# Substitutions in a minibinder against an Aliidiomarina histidine kinase

The target was a histidine kinase from Aliidiomarina, possibly a single domain of it.

Target sequence: MSALDTNLLEQYTDMLGIKGLRDSLNMFIELMPEYMQELDSVVHARDEQATRSQAHKMKGACRSLGFSGLAQPMEHIEKNRWTWEEVEQLLESWPNQLSQDIAQATAWLDAR

Starting binder sequence: MKKEEEEESLEFSFKDKDGEEQEFELKVKVVKEDNKVDIVVKAINFNIEEVFIFEFELDGDYSLKEAFFFGYLPGILRIKKKYNQ

The predicted pose of the binder on its target:
Amino acid sequence: MSALDTNLLEQYTDMLGIKGLRDSLNMFIELMPEYMQELDSVVHARDEQATRSQAHKMKGACRSLGFSGLAQPMEHIEKNRWTWEEVEQLLESWPNQLSQDIAQATAWLDAR
Amino acid sequence: MKKEEEEESLEFSFKDKDGEEQEFELKVKVVKEDNKVDIVVKAINFNIEEVFIFEFELDGDYSLKEAFFFGYLPGILRIKKKYNQ
């Protein structure tokens, strides 16, 4: 259930303009490789608290720009019970979902 | 004791419910000290010289770049919400 909160994106467009929202999306795109690298690192170290903390940061960034579908796995890692195998499976699929959802947001912006 | 701080200014605008353009300078100050990050958002309305200030704190190891991201977008939404009440 991948979702883009277009109501939120419309609000940002009204206040920042298309360019301002695109600049915000570019900042998000720049942050995500660093966030994914850190998540990989703490998961490899099997550090549960650091893993939950990093997921919290990634959830917050995703929700700030309306990437609701990307936020859902991060909320699960932050708040729920899981196994390391489950987390590793989520990490295998999340980068592809990130690319797809970024493309949706970019297409949404380009159509405005 | 490491204390880092940075401030950036941005502008944003929107039409209020009466159709009047409201223009703001948003100043975002980030202060990082130990494992706490304080974000102070000050919005100055150019039209009526009204000032809005709000603060929030992030627990954890955040960079200054991250803190700006987390303060900037929610800040403008909070200001617009105040004007639509």

All structures and binding effects described here were computed and would need testing by experiment.

## Phe69Ile + Phe70Gly + Leu73Met

Phe69Ile + Phe70Gly + Leu73Met scored below the starting design, which remained the parent. On the binder helix, Ile69 lost phenylalanine's contacts with target Leu31, Ser64 and Leu65, Gly70 no longer covered target Gly60 and Ala61, and Met73 exchanged target Leu65 for Leu16 and Ser24. Reduced aromatic packing was a plausible cause, although no substitution was isolated.

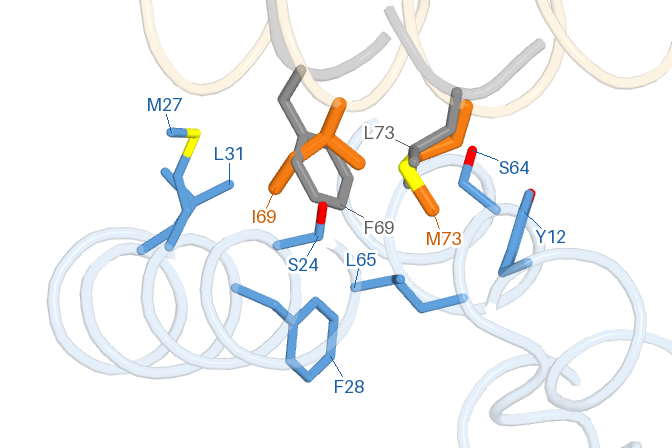
Phe69Ile and Leu73Met, with old side chains gray, new ones orange and target residues, including Tyr12, Phe28 and Leu65, blue. Each close-up shows one of several predicted models, with close polar atoms joined by dashes; the discussion ignores those that don't recur across predictions.

## Ile76Leu

Ile76Leu left predicted affinity about level and was not kept. Leucine held the helix's contacts with target Met15 and Leu16 but lost Tyr12, while binder Phe68 gained target Met27. The site apparently tolerated a differently branched side chain of equal size.

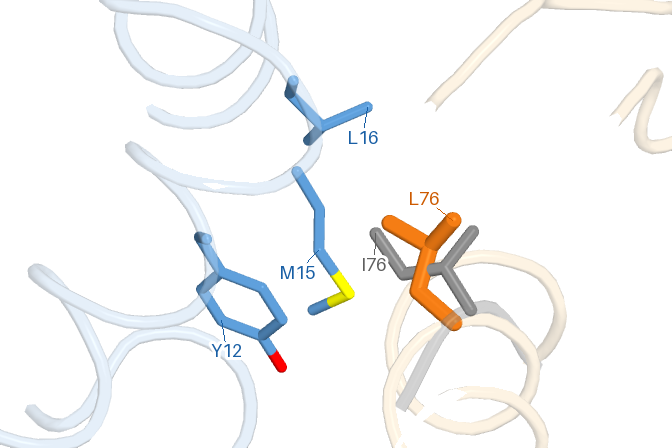
Ile76Leu beside target Tyr12, Met15 and Leu16.

## Phe12Arg

Phe12Arg was predicted to weaken binding. In the binder's first strand, phenylalanine had rested against target Met15, whereas arginine lay against Leu16. Binder Ser13 also lost its backbone hydrogen bond to Met15, suggesting that the charged replacement disturbed the strand's placement.

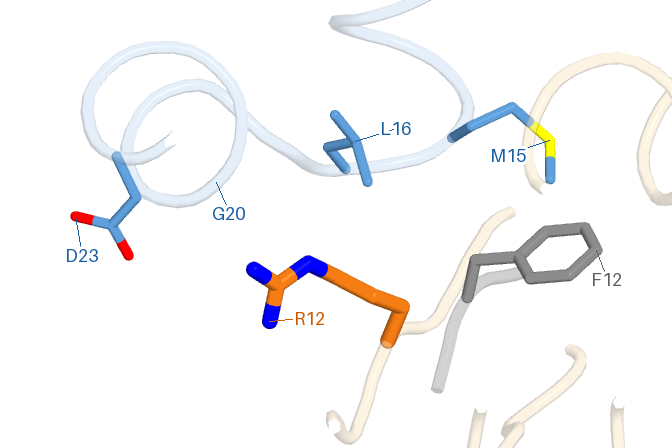
Phe12Arg with target Met15, Leu16, Gly20 and Asp23.

## Lys80Leu

With Lys80Leu, predicted affinity fell sharply. The lysine, on the binder helix, had formed a salt bridge with target Asp14 and packed against Met15. The variant could not be placed reliably, so a need for a polar side chain here was only an inference.

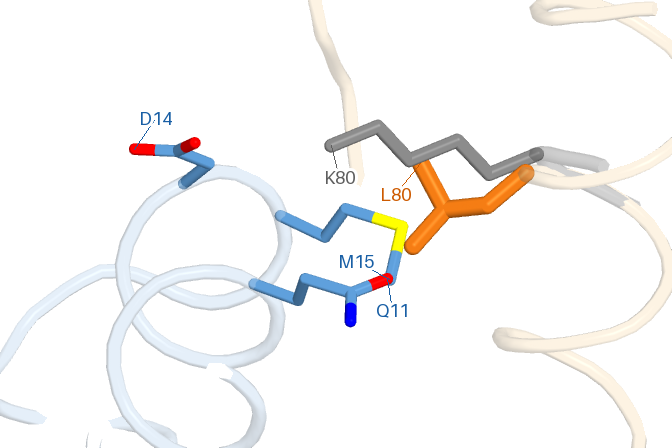
Lys80Leu laid onto the parent's pose, near target Gln11, Asp14 and Met15.

## Glu66Gly + Leu73Pro

Glu66Gly + Leu73Pro scored far below the parent and gave no dependable complex. Binder Glu66 had hydrogen-bonded to target Tyr35 and paired with Lys57, while binder Leu73 had contacted target Tyr12 and Leu65. Besides removing these side chains, glycine and proline may have destabilized the helix.

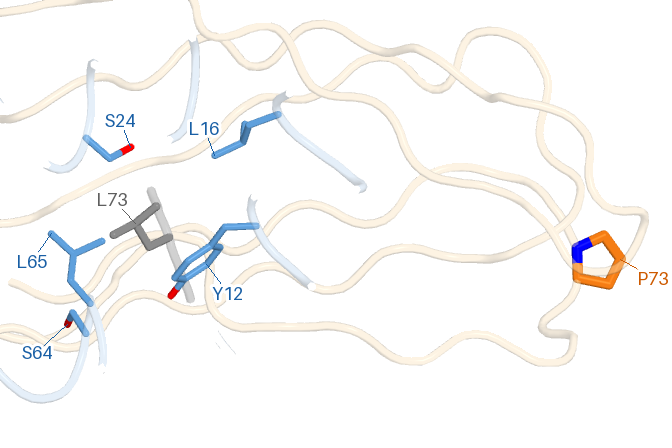
Leu73Pro superimposed on the parent's pose, with target Tyr12, Ser24 and Leu65.

## Ile79Val

Ile79Val outperformed the starting design in silico and became the parent. Neither residue at this helix position touched the target consistently, and binder Leu77 lost its contact with target Met15. The contacts did not explain the gain.

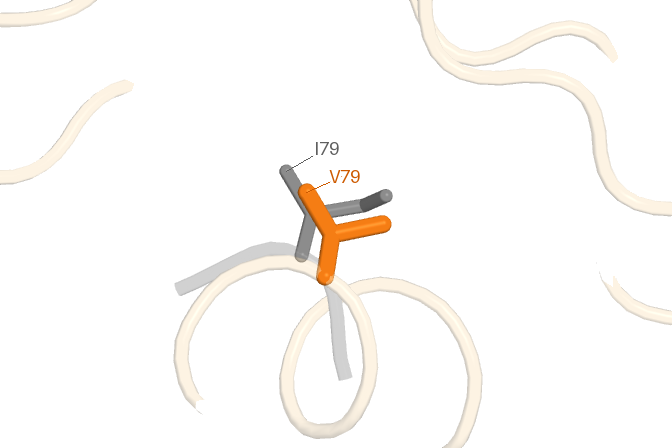
Ile79Val, with no target residue near enough to draw.

## Ile44Leu + Ile76Ala + Lys80Arg

The modelled interface deteriorated greatly with Ile44Leu + Ile76Ala + Lys80Arg. Binder Ile76 had packed against target Tyr12, Met15 and Leu16, but alanine only grazed Met15. Binder Arg80 gained a hydrogen bond to target Gln11, and position 44, in the third strand, stayed outside the interface. Lost hydrophobic bulk at 76 seemed the likeliest cause, though it was not tested alone.

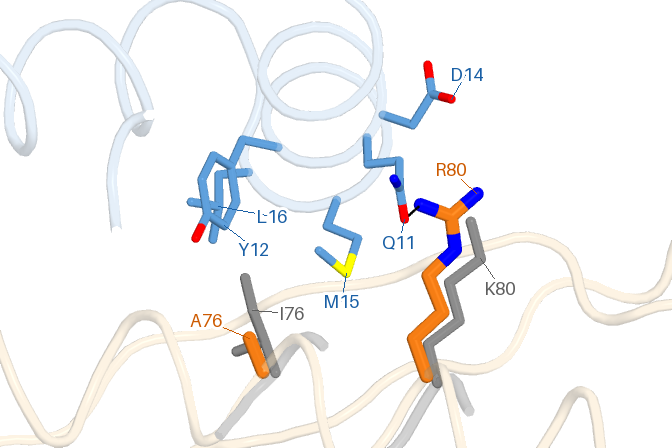
Lys80Arg and Ile76Ala with target Gln11, Tyr12, Met15 and Leu16.

## Ser13Asn + Glu21Arg + Lys80Arg

Predicted affinity rose with Ser13Asn + Glu21Arg + Lys80Arg, and all three were carried forward. In the binder's second strand, Glu21 had made no lasting contact, whereas Arg21 formed a salt bridge with target Asp14 and a hydrogen bond to its backbone. Binder Arg80 still lay against target Met15 and added a hydrogen bond to Gln11, while binder Asn13 preserved the backbone bond to Met15. The long arginines plausibly suited this polar edge, but their contributions could not be separated from that of Asn13.

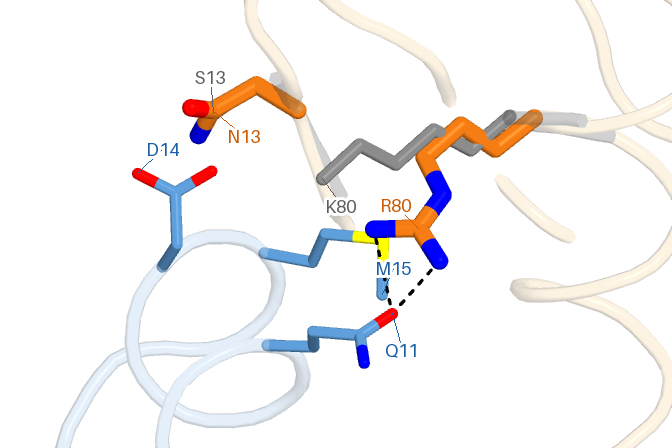
Lys80Arg and Ser13Asn with target Gln11, Asp14 and Met15.

## Arg80Asn

Arg80Asn underperformed the new parent in silico. Asparagine still touched target Met15 but lost the hydrogen bond to Gln11, suggesting that this position needed reach as well as polarity.

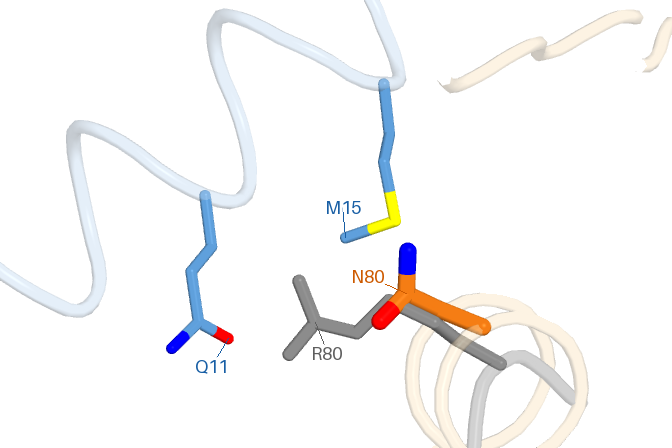
Arg80Asn beside target Gln11 and Met15.

## Glu11Pro + Asp61Ser

The modelled interface improved with Glu11Pro + Asp61Ser, which became the parent. In a binder loop, Asp61 had only brushed target Lys57 in the preceding parent, whereas Ser61 hydrogen-bonded to it through both backbone and side chain. Binder position 11 stayed in marginal contact with target Leu16. The loop bonds offered the more visible explanation, although proline may also have contributed.

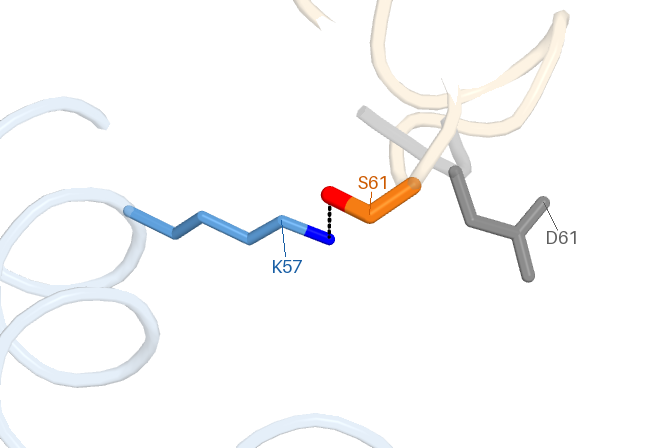
Asp61Ser beside target Lys57.

## Phe12Leu + Phe54Gln

Phe12Leu + Phe54Gln was predicted to weaken binding greatly. Binder Leu12 settled against target Met15, which Phe12 only skimmed in this parent, but the salt bridge to target Asp14 and one hydrogen bond to Lys57 disappeared. Position 54, in the fourth strand, made no persistent target contact, so any effect of glutamine there may have acted through the binder's fold.

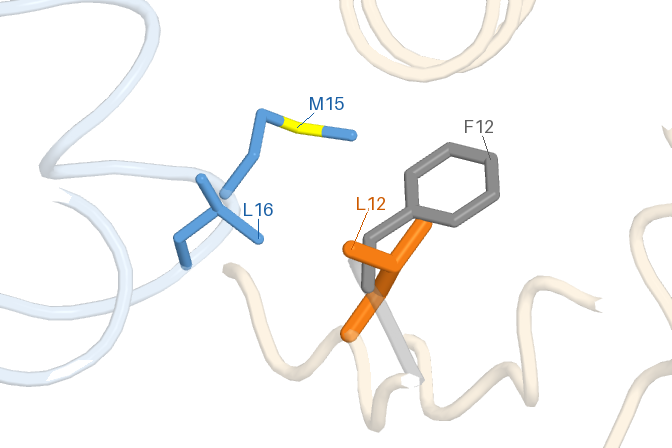
Phe12Leu with target Met15 and Leu16.

## Phe68Leu + Ile76Ala

Predicted affinity fell steeply with Phe68Leu + Ile76Ala. Binder Ala76 retained target Met15 but lost Tyr12 and Leu16, and binder Ser61 lost both bonds to target Lys57. Position 68, previously without stable contact, just reached target Met27. The step again suggested that alanine was too small at 76.

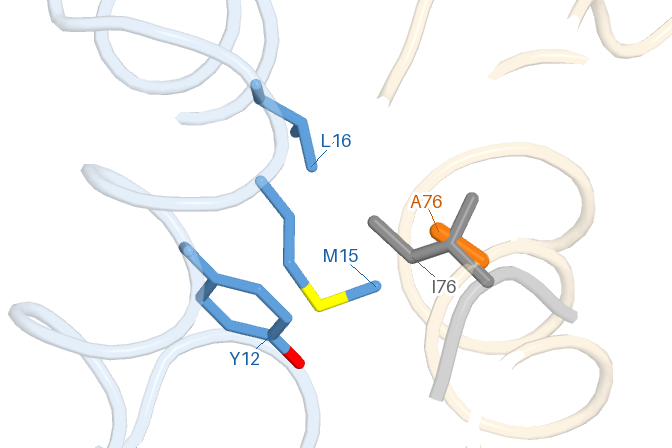
Ile76Ala with target Tyr12, Met15 and Leu16.

## Phe70Trp + Ile76Met

Phe70Trp + Ile76Met scored far below the parent. Binder Met76 kept isoleucine's partners, but Trp70 lost target Ala61 while staying on Gly60, and binder Phe69 lost target Leu31. The larger ring may have fitted poorly over these small residues, although a cost from the flexible methionine could not be excluded.

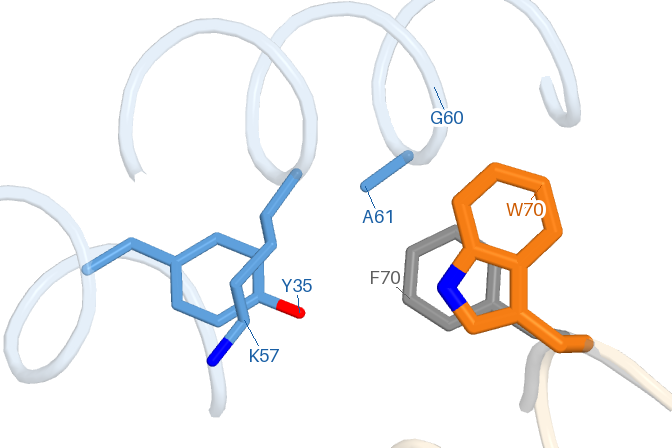
Phe70Trp with target Tyr35, Lys57, Gly60 and Ala61.

## Phe12Leu

Phe12Leu alone underperformed the parent by a wide margin in silico. Both side chains made only glancing contact with target Met15 and Leu16, yet hydrogen bonds to target Lys57 and Gln11 were lost elsewhere, as was binder Ile76's contact with target Tyr12. The ring perhaps helped position strand against helix. This substitution could also have accounted for the earlier decline without Phe54Gln.

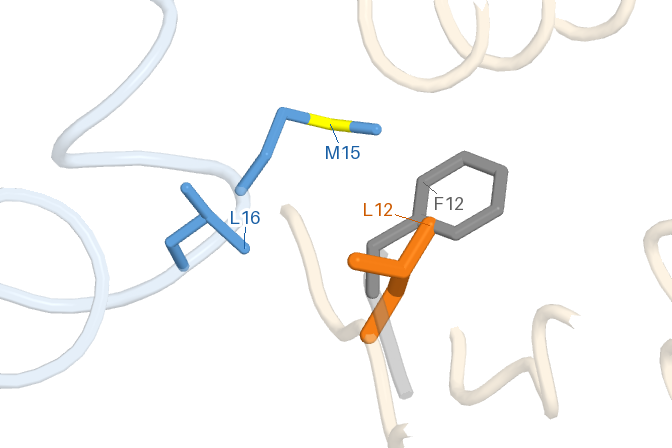
Phe12Leu beside target Met15 and Leu16.

## Glu66Met

With Glu66Met, the modelled interface deteriorated severely, leaving no trustworthy bound arrangement. Methionine could replace neither the salt bridge to target Lys57 nor the carboxylate's hydrogen bond to Tyr35, implying that these interactions anchored the binder helix.

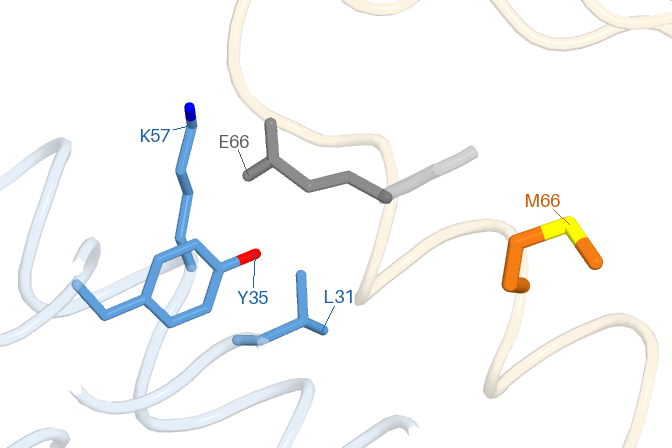
Glu66Met laid onto the parent's pose, with target Leu31, Tyr35 and Lys57.

## Leu10Val + Glu50Val

Leu10Val + Glu50Val scored about even with the parent and was not retained. Neither strand position had engaged the target, and afterwards only Val10 lightly touched target Leu16. New contacts from the binder helix to target Ser24 and Met27, alongside a lost one to Leu8, brought no net predicted benefit.

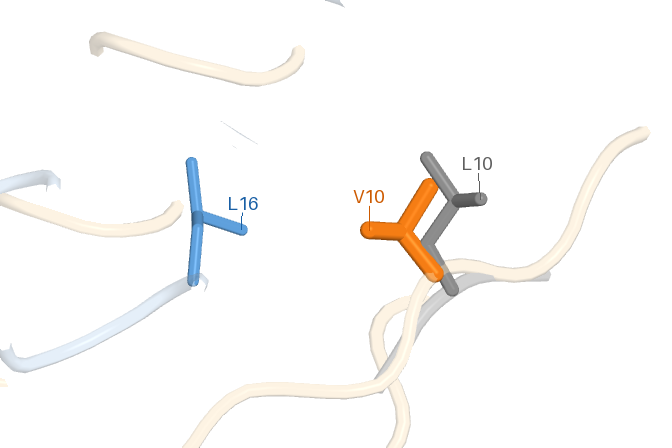
Leu10Val near target Leu16.

## Tyr62Ile + Phe70His + Tyr72Gly

Tyr62Ile + Phe70His + Tyr72Gly was predicted to weaken binding drastically. Binder Tyr62 had lain against target Lys57, Phe70 against target Gly60 and Ala61, and Tyr72 against target Leu16. The variant's placement was uncertain, but reduced packing and a glycine within the helix were both plausible causes.

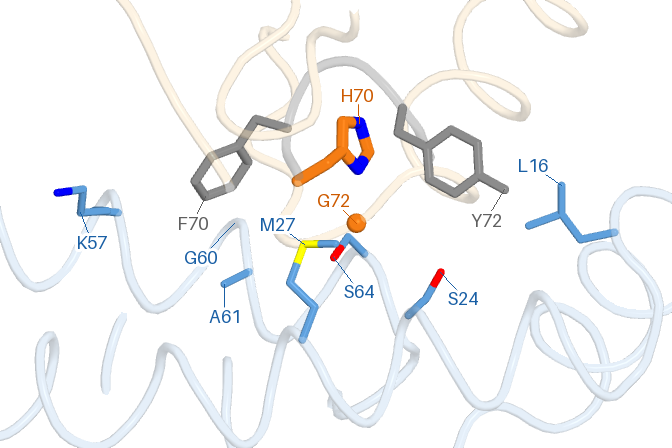
Phe70His and Tyr72Gly overlaid on the parent's pose, with target Leu16, Ser24, Gly60 and Ala61.

## Val31Ile + Ile76Ala

Predicted affinity fell with Val31Ile + Ile76Ala. Binder position 31, in the second strand, had no regular target partner, and Ala76 again lost target Tyr12 and Leu16. Every variant containing Ala76 had thus scored below its parent, strengthening the inference that this patch required bulk.

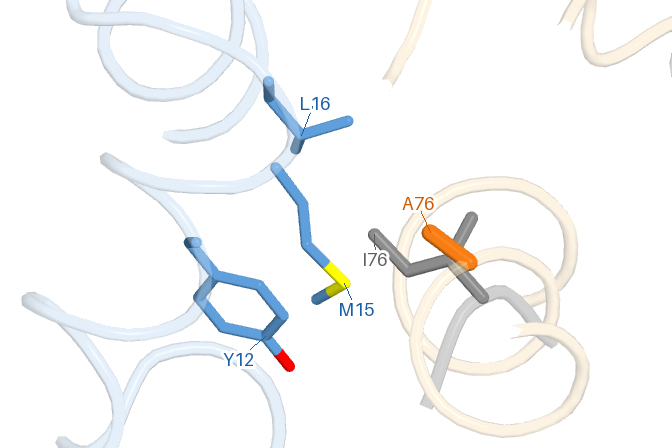
Ile76Ala beside target Tyr12, Met15 and Leu16.

## Pro11Met + Asn13Val + Leu73Ile

Pro11Met + Asn13Val + Leu73Ile greatly underperformed in silico and yielded no reliable complex. Binder Pro11 had grazed target Leu16, Asn13 had bonded to the backbone of target Met15, and Leu73 had sat among target Tyr12, Ser24 and Leu65. Branching close to the backbone may have suited helix position 73 poorly, but the strand substitutions could equally have been responsible.

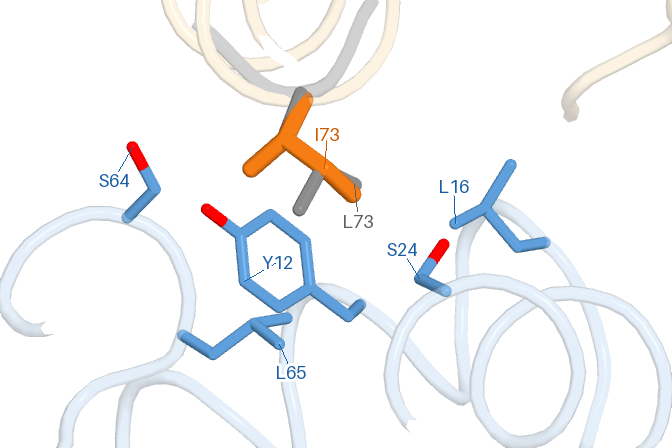
Leu73Ile laid onto the parent's pose, with target Tyr12, Ser24 and Leu65.

## Glu11Pro + Ser13Asn + Glu21Arg + Asp61Ser + Ile79Val + Lys80Arg

The best design carried these six substitutions, scored far above the start and had a confidently predicted interface.

Final binder sequence: MKKEEEEESLPFNFKDKDGERQEFELKVKVVKEDNKVDIVVKAINFNIEEVFIFEFELDGSYSLKEAFFFGYLPGILRVRKKYNQ

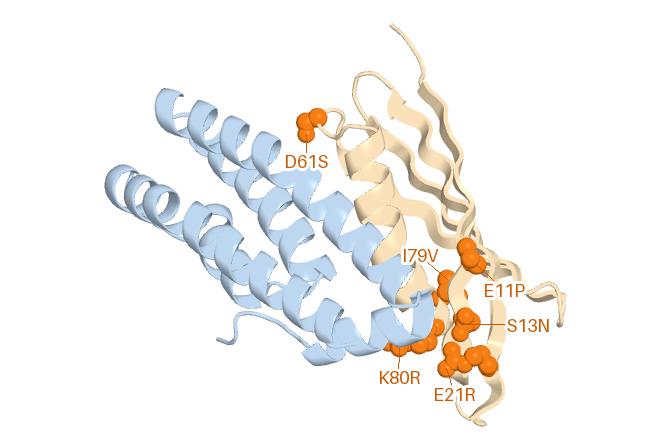
The final complex, with the target pale blue, the binder pale orange and side chains differing from the start as orange spheres.

The predictions favored a hydrophobic face on the binder helix: Phe69 against target Met27, Phe28, Leu31, Ala61 and Leu65; Phe70 over target Gly60 and Ala61; Leu73 and Leu77 around target Tyr12; and isoleucine or leucine at 76 against target Met15 and Leu16.

Around this face, they favored binder Glu66 paired with target Tyr35 and Lys57, and a long, positively charged residue at 80. Binder Ser61 at target Lys57 and binder Arg21 at target Asp14 belonged to favorable combinations. The first strand fared best with Phe12 retained and a backbone bond from position 13 to target Met15, and binder Val79 helped without evident contact.

The predictions disfavored nonpolar replacements at 66 or 80, a shorter side chain at 80, and leucine or arginine at 12. Less directly, from combined substitutions, they argued against alanine at 76, replacing the interface aromatics, and placing glycine or proline in the helix.